Biochemist: The target is Protein unc-119 from Caenorhabditis elegans, and the binder is an 81-residue minibinder.

Target sequence: MKAEQQQQSIAPGSATFPSQMPRPPPVTEQAITTEAELLAKNQITPNDVLALPGITQGFLCSPSANVYNIEFTKFQIRDLDTEHVLFEIAKPENETEENLQAQAESARYVRYRFAPNFLKLKTVGATVEFKVGDVPITHFRMIERHFFKDRLLKCFDFEFGFCMPNSRNNCEHIYEFPQLSQQLMDDMINNPNETRSDSFYFVENKLVMHNKADYSYDA

Starting binder: MEIHRKEYYYEKDGNFLFLRVEYYTLGEKTYFNTEIEPLFDGLYVKMEGTVPVKNSEAEKYVKYFDRMTKVNIERFLKALQ

This is the structural model for those sequences.
């Protein structure tokens, strides 16, 4: 089983798949928010992105919104039952600052290509490594939403908490996949790149990073 | 080598938090290491962090370390309520 990337990208796009949807309390079952409305705001919050009806067309923030200099240096996905590494990307240690800047825009979009049997995994470990700049981060949070076409498959909402300034961090999330129906698996296999994700990162409830990915299961 | 280490463990209703914080000085640097393992609502996460700093800055980083410990414990205990 393997993943294919269009470019060398270190920003995490989760390739994990939907479990039975964990339900944060349904605090915003009210009016749907549009992407245009969010782009008009001075700052975008976790509740704002949770109210979106689907995958965004563009990015909700620029790379310059990352004023905390959060830098993802490694992303890995492994099958926890076999311990096989299914996907890994790591930042070359001697990248120049100019090369890193040019890659930041393209690194925010990743295209994954997996074999169909990826959809039958039981337990997956997703590991991210990241560095933090000179300022402590008191509340780091990630929201990642996965859709197949217009259907929400899974929403991850992880609070990373306080991060020490100048730290290097390694974080592994372990997930169990629910069984997908055979019809849904077939639809996802037969519709490459129509499974998509948005990953939103917040510091003190302000959006600072936005990564996008799409997925195929026809490798 | 002297290691300053503290461990914290909280649990309620099948959820838990394990937190280990430690630092030690080796040569010209002081190393701050953390391990944070929440299990909350069936999601298990293991987080490990490290910060090597010059010995002249270690006292400042002890204060950051204390803040991190307090914040993570308070967040977990609040989430249990």
């Amino acid at each position: 089983m393997k993943a294919e990337q269009q470019q060398q990208s270190i920003a995490p796009g989760s390739a994990t798949f939907p479990s039975q949807m964990p339900r944060p309390p349904p605090v915003t079952e009210q009016a749907i928010t549009t992407e245009a409305e969010l782009l008009a705001k001075n700052q975008i919050t976790p509740n704002d992105v949770l109210a979106l009806p689907g995958i965004t067309q563009g990015f909700l923030c620029s790379p310059s919104a990352n004023v905390y200099n959060i830098e993802f240096t490694k992303f890995q996905i492994r099958d926890l039952d076999t311990e096989h590494v299914l996907f890994e990307i790591a930042k070359p240690e001697n990248e120049t600052e100019e090369n890193l800047q040019a890659q930041a825009e393209s690194a925010r979009y990743v295209r994954y290509r997996f074999a169909p049997n990826f959809l039958k995994l039981k337990t997956v470990g997703a590991t991210v490594e990241f560095k933090v700049g000179d300022v402590p981060i008191t509340h780091f949070r990630m929201i990642e939403r996965h859709f197949f076409k217009d259907r929400l498959l899974k929403c991850f909402d992880f609070e990373f908490g306080f991060c020490m300034p100048n730290s290097r961090n390694n974080c592994e999330h372990i997930y169990e996949f629910p069984q997908l129906s055979q019809q849904l698996m077939d639809d996802m296999i037969n519709n490459p790149n129509e499974t998509r994700s948005d990953s939103f990162y917040f510091v003190e409830n302000k959006l600072v990073m936005h990564n996008k990915a799409d997925y195929s299961y026809d490798a | 080598m002297e290691i300053h280490r503290k461990e914290y463990y909280y649990e309620k209703d099948g959820n838990f938090l394990f937190l280990r914080v430690e630092y030690y000085t080796l040569g010209e640097k002081t190393y701050f290491n953390t391990e944070i393992e929440p299990l909350f609502d069936g999601l298990y996460v293991k987080m490990e962090g490290t910060v090597p700093v010059k010995n002249s800055e270690a006292e400042k980083y002890v204060k950051y370390f204390d803040r991190m410990t307090k914040v993570n414990i308070e967040r977990f205990l609040k989430a249990l309520q």

Where do they meet?

Structural biologist: Along the target's strands and loops, mainly from Phe158 to Tyr175. The binder's fourth strand pairs with a target strand through backbone hydrogen bonds, while its helix lies against the target loop from Phe162 to Pro165. Every structure and effect here comes from predicting and scoring the complex, with nothing measured.

Biochemist: Take the swap T50D, in the binder's fourth strand. Thr50 makes a backbone hydrogen bond with the target's Arg168.

Structural biologist: Predicted binding is greatly reduced relative to the start, which remains the working design. The variant cannot be placed reliably on the target. Aspartate is a poor strand former, which might disturb the pairing.

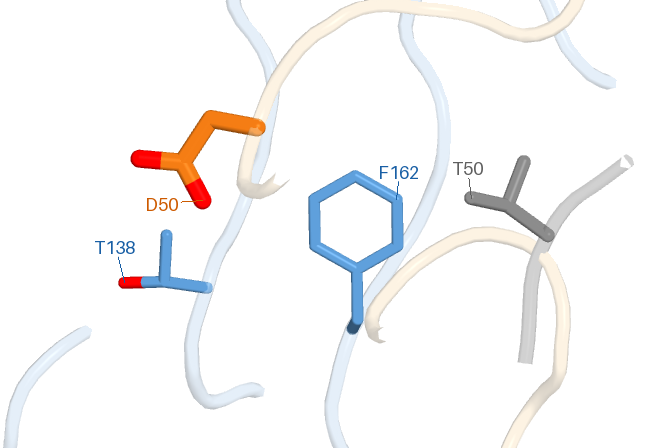
T50D with the old binder overlaid on the new pose, showing the old side chain in gray, the new in orange, and target Thr138 and Phe162 in blue. Only one of the repeated predictions is pictured each time, with dashes for its possible hydrogen bonds; the discussion ignores those that don't recur across predictions.

Biochemist: What about V45K? On the same strand, Val45 rests against the target's Phe158 and His173.

Structural biologist: That is predicted to be strongly deleterious. The binder sits differently, and Lys45 finds no stable partner. A charged side chain probably fits poorly where valine covers an aromatic surface.

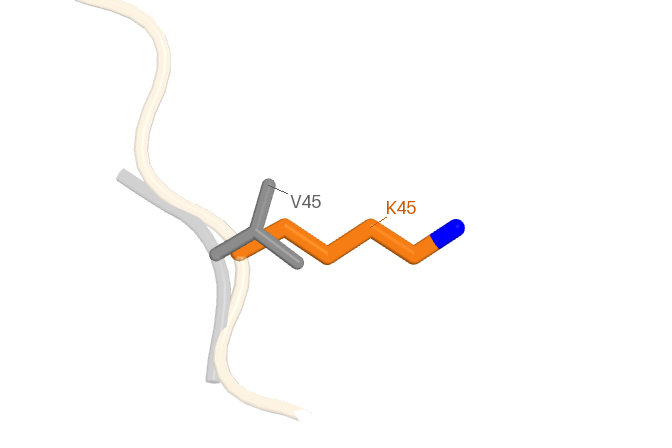
V45K, with the old binder overlaid on the new pose.

Biochemist: And T50S with M68W? Thr50 pairs with target Arg168, and Met68, in the helix, touches target Phe162.

Structural biologist: Together they are predicted to be neutral, so neither is kept. Ser50 retains the backbone bond, and Trp68 reaches target Phe162 and Met164. Contacts appear with the target's Phe17, but binder Leu43 and Tyr44 lose target Tyr175 and Ile174, so gains and losses may cancel.

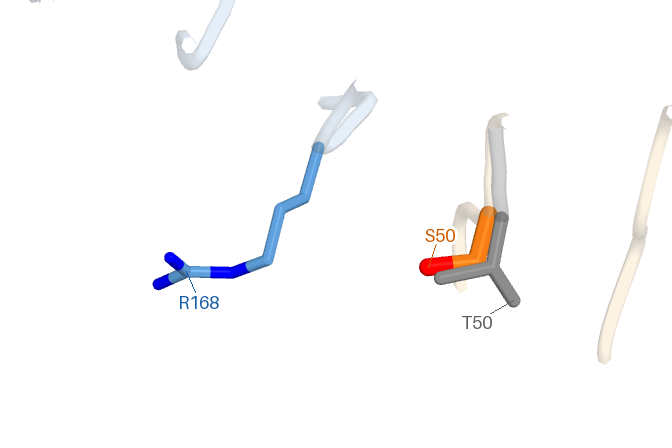
T50S beside target Arg168.

Biochemist: Suppose only Met68 changes, as M68L, over that same target Phe162.

Structural biologist: This comes out ahead in the prediction and becomes the working design. Leu68 still touches Phe162, and binder Tyr61 gains a hydrogen bond to the backbone of target Pro165. Leucine is less flexible than methionine and may seat the helix more firmly on the loop.

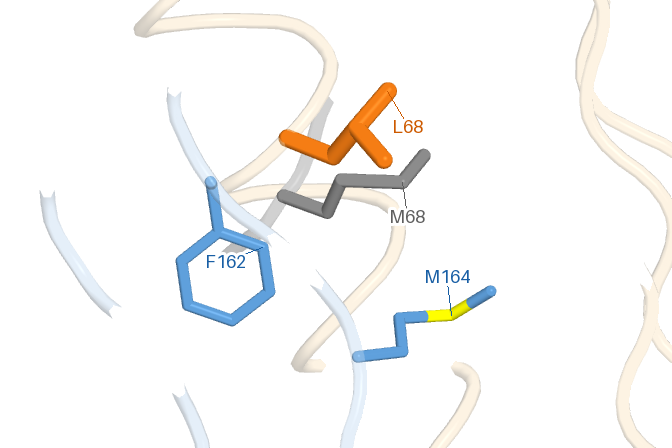
M68L with target Phe162 and Met164.

Biochemist: How about adding L43S and Y64L? Leu43, on the fourth strand, now contacts target His173 and Tyr175. Tyr64, on the helix, contacts target Pro136, Phe162, Met164 and Pro165.

Structural biologist: The pair is expected to enhance affinity, and both are carried forward. The binder shifts: Ser43 meets target Phe158, and Leu64 keeps the tyrosine's partners except Phe162. Binder Thr34 and Ile36 now reach that ring as Arg67 leaves it, and Val45 gains target Phe160, though Tyr61 loses its new bond. Smaller side chains may let the binder settle around these phenylalanines, but neither swap can be credited alone.

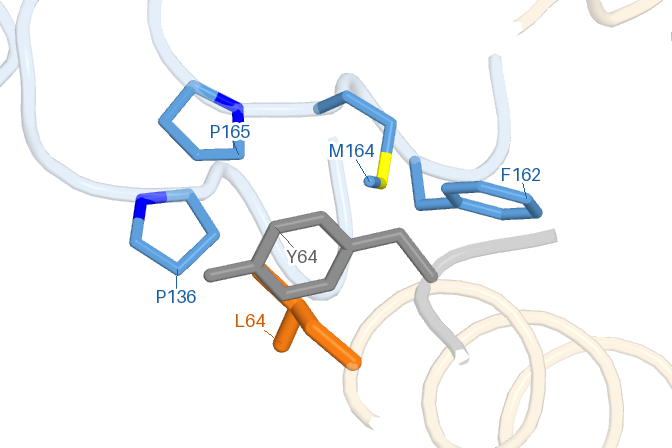
Y64L among target Pro136, Phe162, Met164 and Pro165.

Biochemist: What does F65M do? The helix's Phe65 lies against target Phe162 and Met164.

Structural biologist: Predicted binding is slightly improved, and the swap joins the working design. Met65 touches only Met164, which binder Val51 no longer reaches. The contacts don't explain this small gain.

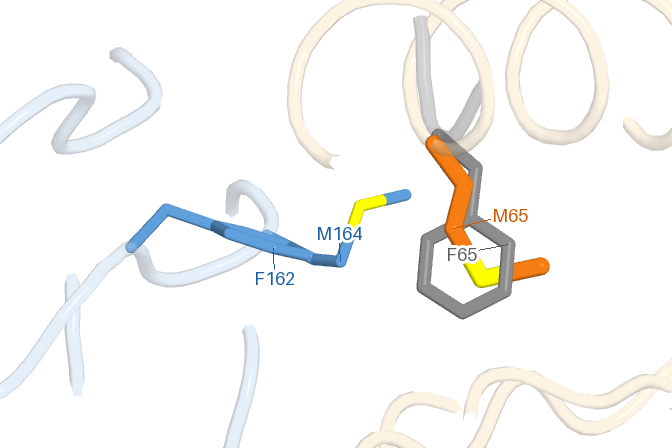
F65M with target Phe162 and Met164.

Biochemist: On the binder's third strand, Ile36 touches target Gly161 and Phe162. What happens with I36V?

Structural biologist: Predicted binding is essentially unchanged, so Ile36 stays. Valine keeps only Phe162, while binder Leu19 reaches that ring too and Pro38 meets target Glu159. These neighbors may make up for the missing carbon.

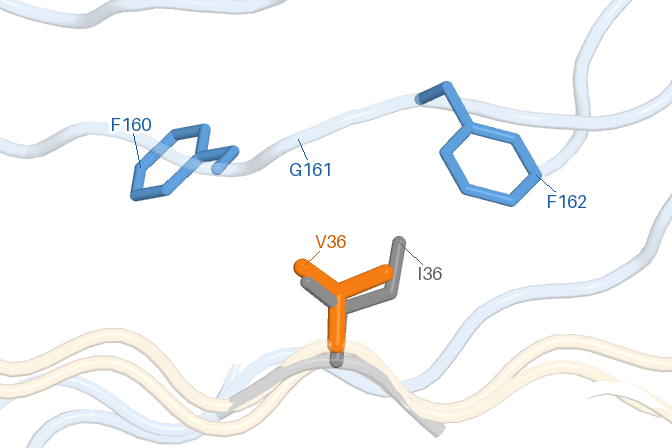
I36V near target Phe160, Gly161 and Phe162.

Biochemist: And Y61F? In the helix, Tyr61 leans on target Met164 and Pro165 and hydrogen bonds to Asn166.

Structural biologist: It is about level by the score and isn't adopted. Phe61 preserves the packing without the hydrogen bond, suggesting that the ring matters more than the hydroxyl. Meanwhile, binder Met47 gains target Phe162, and Leu64 loses target Pro136.

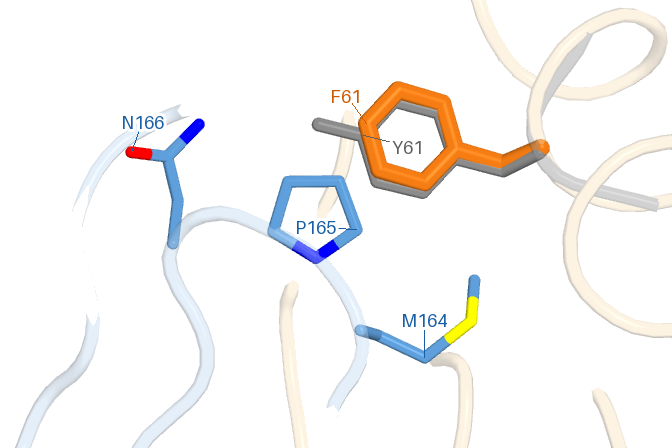
Y61F with target Met164, Pro165 and Asn166.

Biochemist: Back at Thr50 and its backbone bond to target Arg168, what about T50Y?

Structural biologist: The variant falls far behind the working design in the prediction, with no dependable binding arrangement. Tyrosine generally suits strands, so strand preference cannot be the whole explanation at this position. Its bulk may be hard to accommodate.

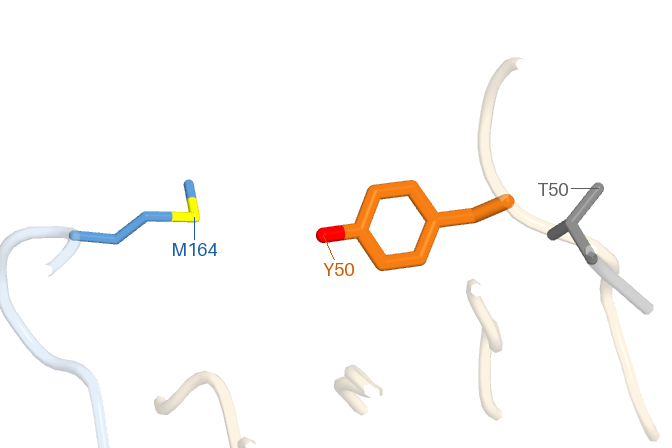
T50Y and target Met164, with the old binder overlaid on the new pose.

Biochemist: Consider T50E with V51A. Next to that same backbone bond, Val51 contacts target Asn166 and Ser167.

Structural biologist: This is expected to reduce affinity sharply, and the binder's placement becomes uncertain. The added charge, the trimmed valine or both could be responsible.

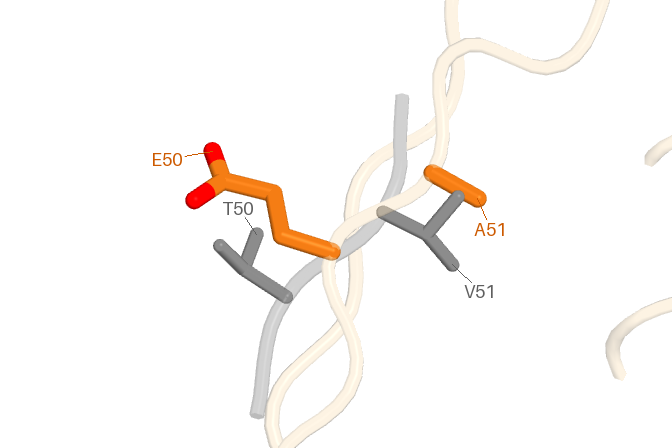
V51A and T50E, with the old binder overlaid on the new pose.

Biochemist: How does T50I fare, again opposite target Arg168?

Structural biologist: It is predicted to be neutral, and Thr50 stays. Ile50 holds the backbone bond. Binder Asp41 and Ser43 gain hydrogen bonds to the target's Gln20, and Asp41 forms a salt bridge with the target's Arg23, without net benefit. Isoleucine branches close to the backbone as threonine does, which may explain its fit; the hydroxyl appears dispensable.

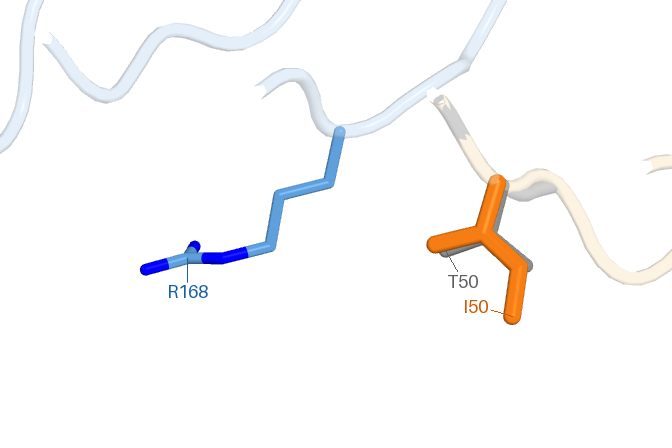
T50I beside target Arg168.

Biochemist: What about two helix swaps, M65Y and R75H? Met65 touches target Met164, and Arg75 both contacts and hydrogen bonds to target His139.

Structural biologist: That variant is inferior by the score and is set aside. Yet Tyr65 adds target Phe162, and His75 keeps both interactions with His139. The contacts offer no clear cause, and the two swaps' effects can't be separated.

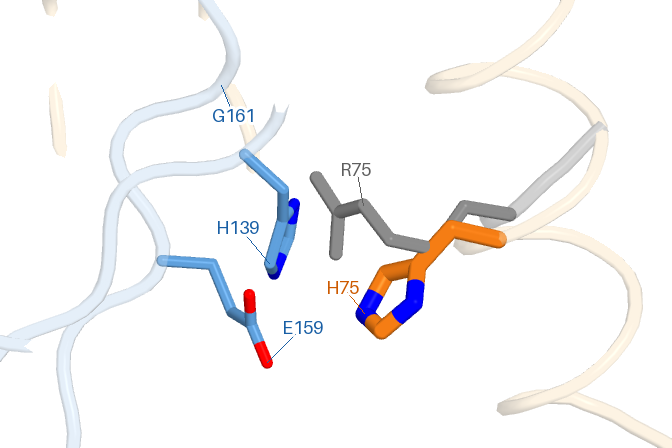
R75H with target His139, Glu159 and Gly161.

Biochemist: And I36F with T50E? Ile36 sits on target Gly161 and Phe162, while Thr50 pairs with target Arg168.

Structural biologist: Predicted binding is greatly reduced, and no trustworthy complex emerges. Both variants containing Glu50 behave this way, as does Asp50 alone, which points toward trouble with negative charge there. Still, glutamate is not isolated, and the larger Phe36 could contribute.

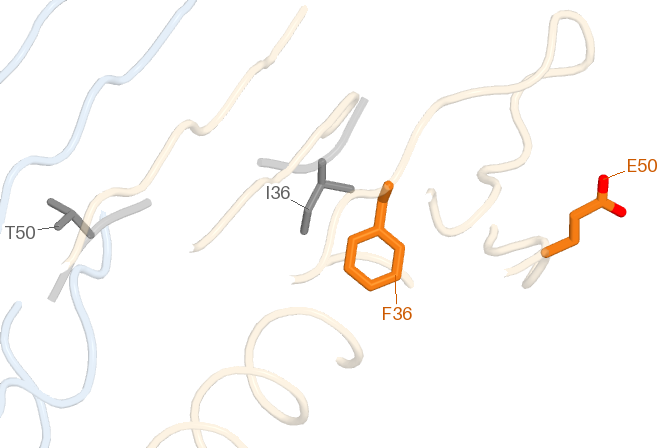
I36F and T50E, with the old binder overlaid on the new pose.

Biochemist: What if Met65, against target Met164, takes the swap M65L?

Structural biologist: The prediction is roughly a tie, so methionine remains. Leu65 touches target Phe162 as well as Met164, and binder Val51 regains Met164. Either medium-sized nonpolar side chain seems to serve, and the extra contacts bring no clear advantage.

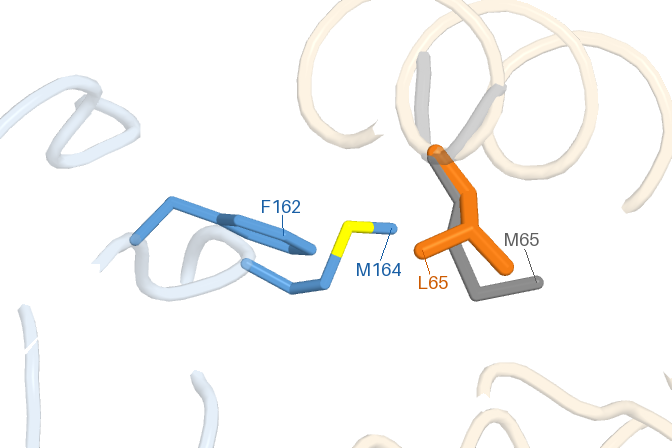
M65L with target Phe162 and Met164.

Biochemist: Leu68 in the working design lies against target Thr138 and Phe162. What does L68N do?

Structural biologist: It is predicted to be mildly deleterious. Asn68 keeps Phe162 but loses Thr138, and binder Tyr44 stops packing against target Ile174. Asparagine is close to leucine in size, so its polar amide is probably the poorer match for this largely nonpolar patch.

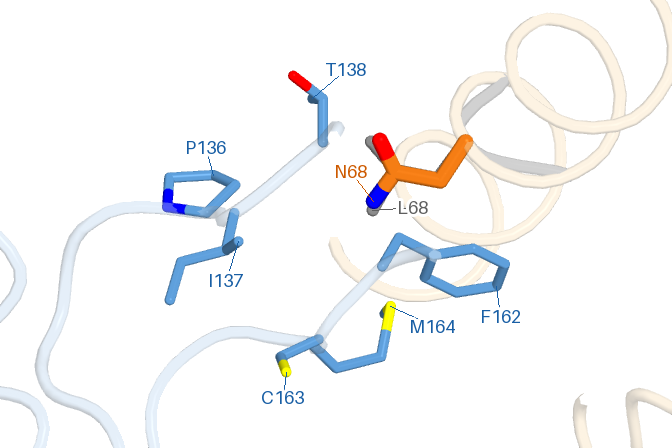
L68N amid target residues including Thr138, Phe162 and Met164.

Biochemist: Now combine T50I with T69V. Thr50 bonds to target Arg168, and Thr69, in the helix, only grazes target Phe162.

Structural biologist: The combination comes out behind in the prediction. Ile50 keeps its bond, but Val69 has no consistent target contact. The binder shifts, with Thr34 and Ile36 leaving Phe162 and Asp41 meeting the target's Pro18 and Ser19. Since T50I alone is neutral, T69V is the likely cause, at least in this pairing.

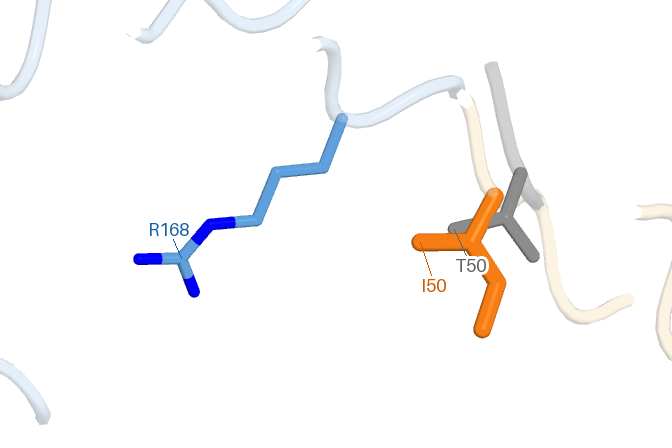
T50I opposite target Arg168.

Biochemist: On the fourth strand, Met47 nestles among target Phe130, Phe160, Cys163 and Cys171. How about M47Y?

Structural biologist: Expected affinity is about the same, and Met47 stays. Tyr47 loses Phe130 but touches and hydrogen bonds to target Asn169. The binder moves, gaining contacts near the target's N terminus while Ser43 and Val45 lose target Phe158 and Phe160, respectively. The ring seems to fit through a trade of contacts.

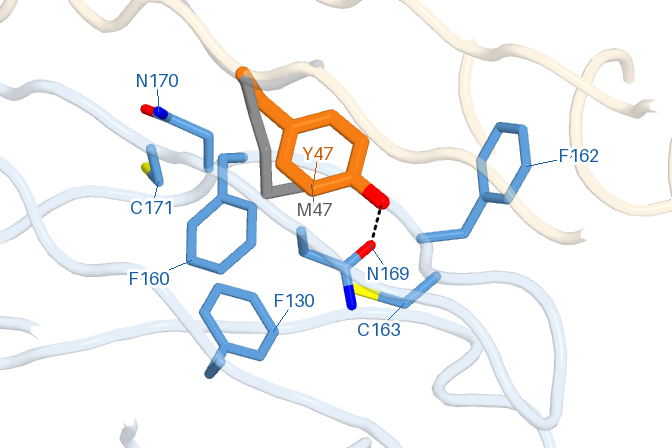
M47Y amid target residues including Phe130, Phe160, Asn169 and Cys171.

Biochemist: And M47F with L68M? Met47 occupies that same cluster, and Leu68 touches target Thr138 and Phe162.

Structural biologist: The pair is predicted to be neutral and isn't kept. Phe47 contacts target Phe130, Asn169 and Cys171, and Met68 contacts target Phe162 and Met164. In a shifted pose, binder Ser43 and Val45 gain target His173, while Thr34 and Ile36 lose Phe162. Phe47 might offset the return to methionine, but no variant isolates it.

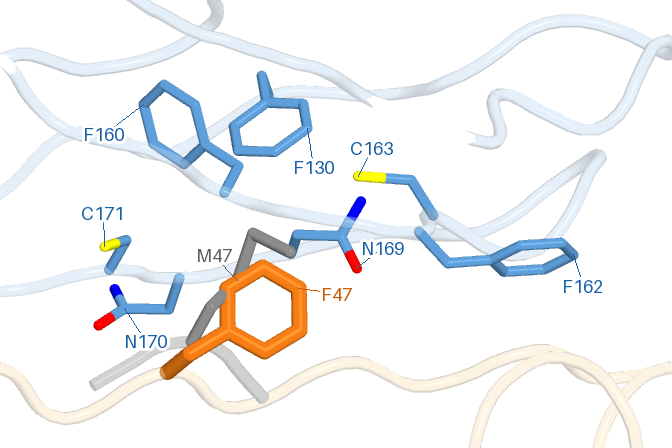
M47F amid target residues including Phe130, Phe160, Asn169 and Cys171.

Biochemist: Which design ranks best overall?

Structural biologist: The one carrying L43S, Y64L, F65M and M68L. It is far superior to the start by the score, and its interface is predicted with confidence.

Its sequence: MEIHRKEYYYEKDGNFLFLRVEYYTLGEKTYFNTEIEPLFDGSYVKMEGTVPVKNSEAEKYVKLMDRLTKVNIERFLKALQ

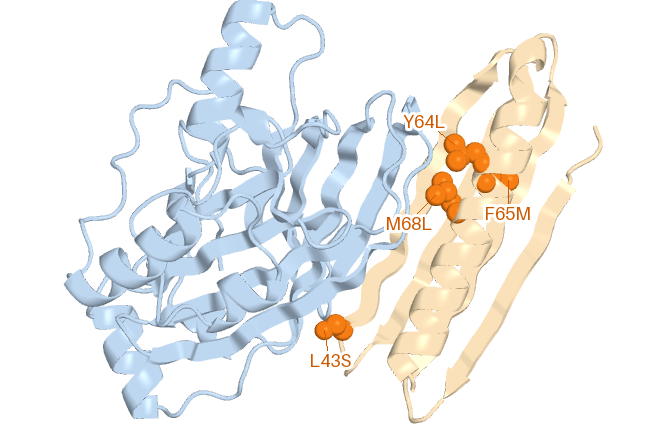
The whole final complex, with the target pale blue, the binder pale orange and the side chains that differ from the start as orange spheres.

Biochemist: So what does this target want from a binder?

Structural biologist: The predictions favor a paired strand with nonpolar packing alongside it. Binder residues 44, 46, 48 and 50 bond through their backbones to target Ile174, Glu172, Asn170 and Arg168. Between them, Val45 covers target Phe158 and Phe160, and position 47 takes methionine or an aromatic ring. Position 50 suits a compact, uncharged residue such as threonine or isoleucine.

Around the target's Phe162 and Met164, they favor moderately sized hydrophobic side chains on the binder: leucine at 68, methionine or leucine at 65, isoleucine or valine at 36, and leucine at 64 when accompanied by serine at 43. A ring at 61 covers target Pro165, with or without a hydroxyl.

They most strongly disfavor lysine at 45 and aspartate, tyrosine and probably glutamate at 50. Smaller predicted penalties attach to M65Y with R75H and to T69V with T50I, and a slight one to asparagine at 68.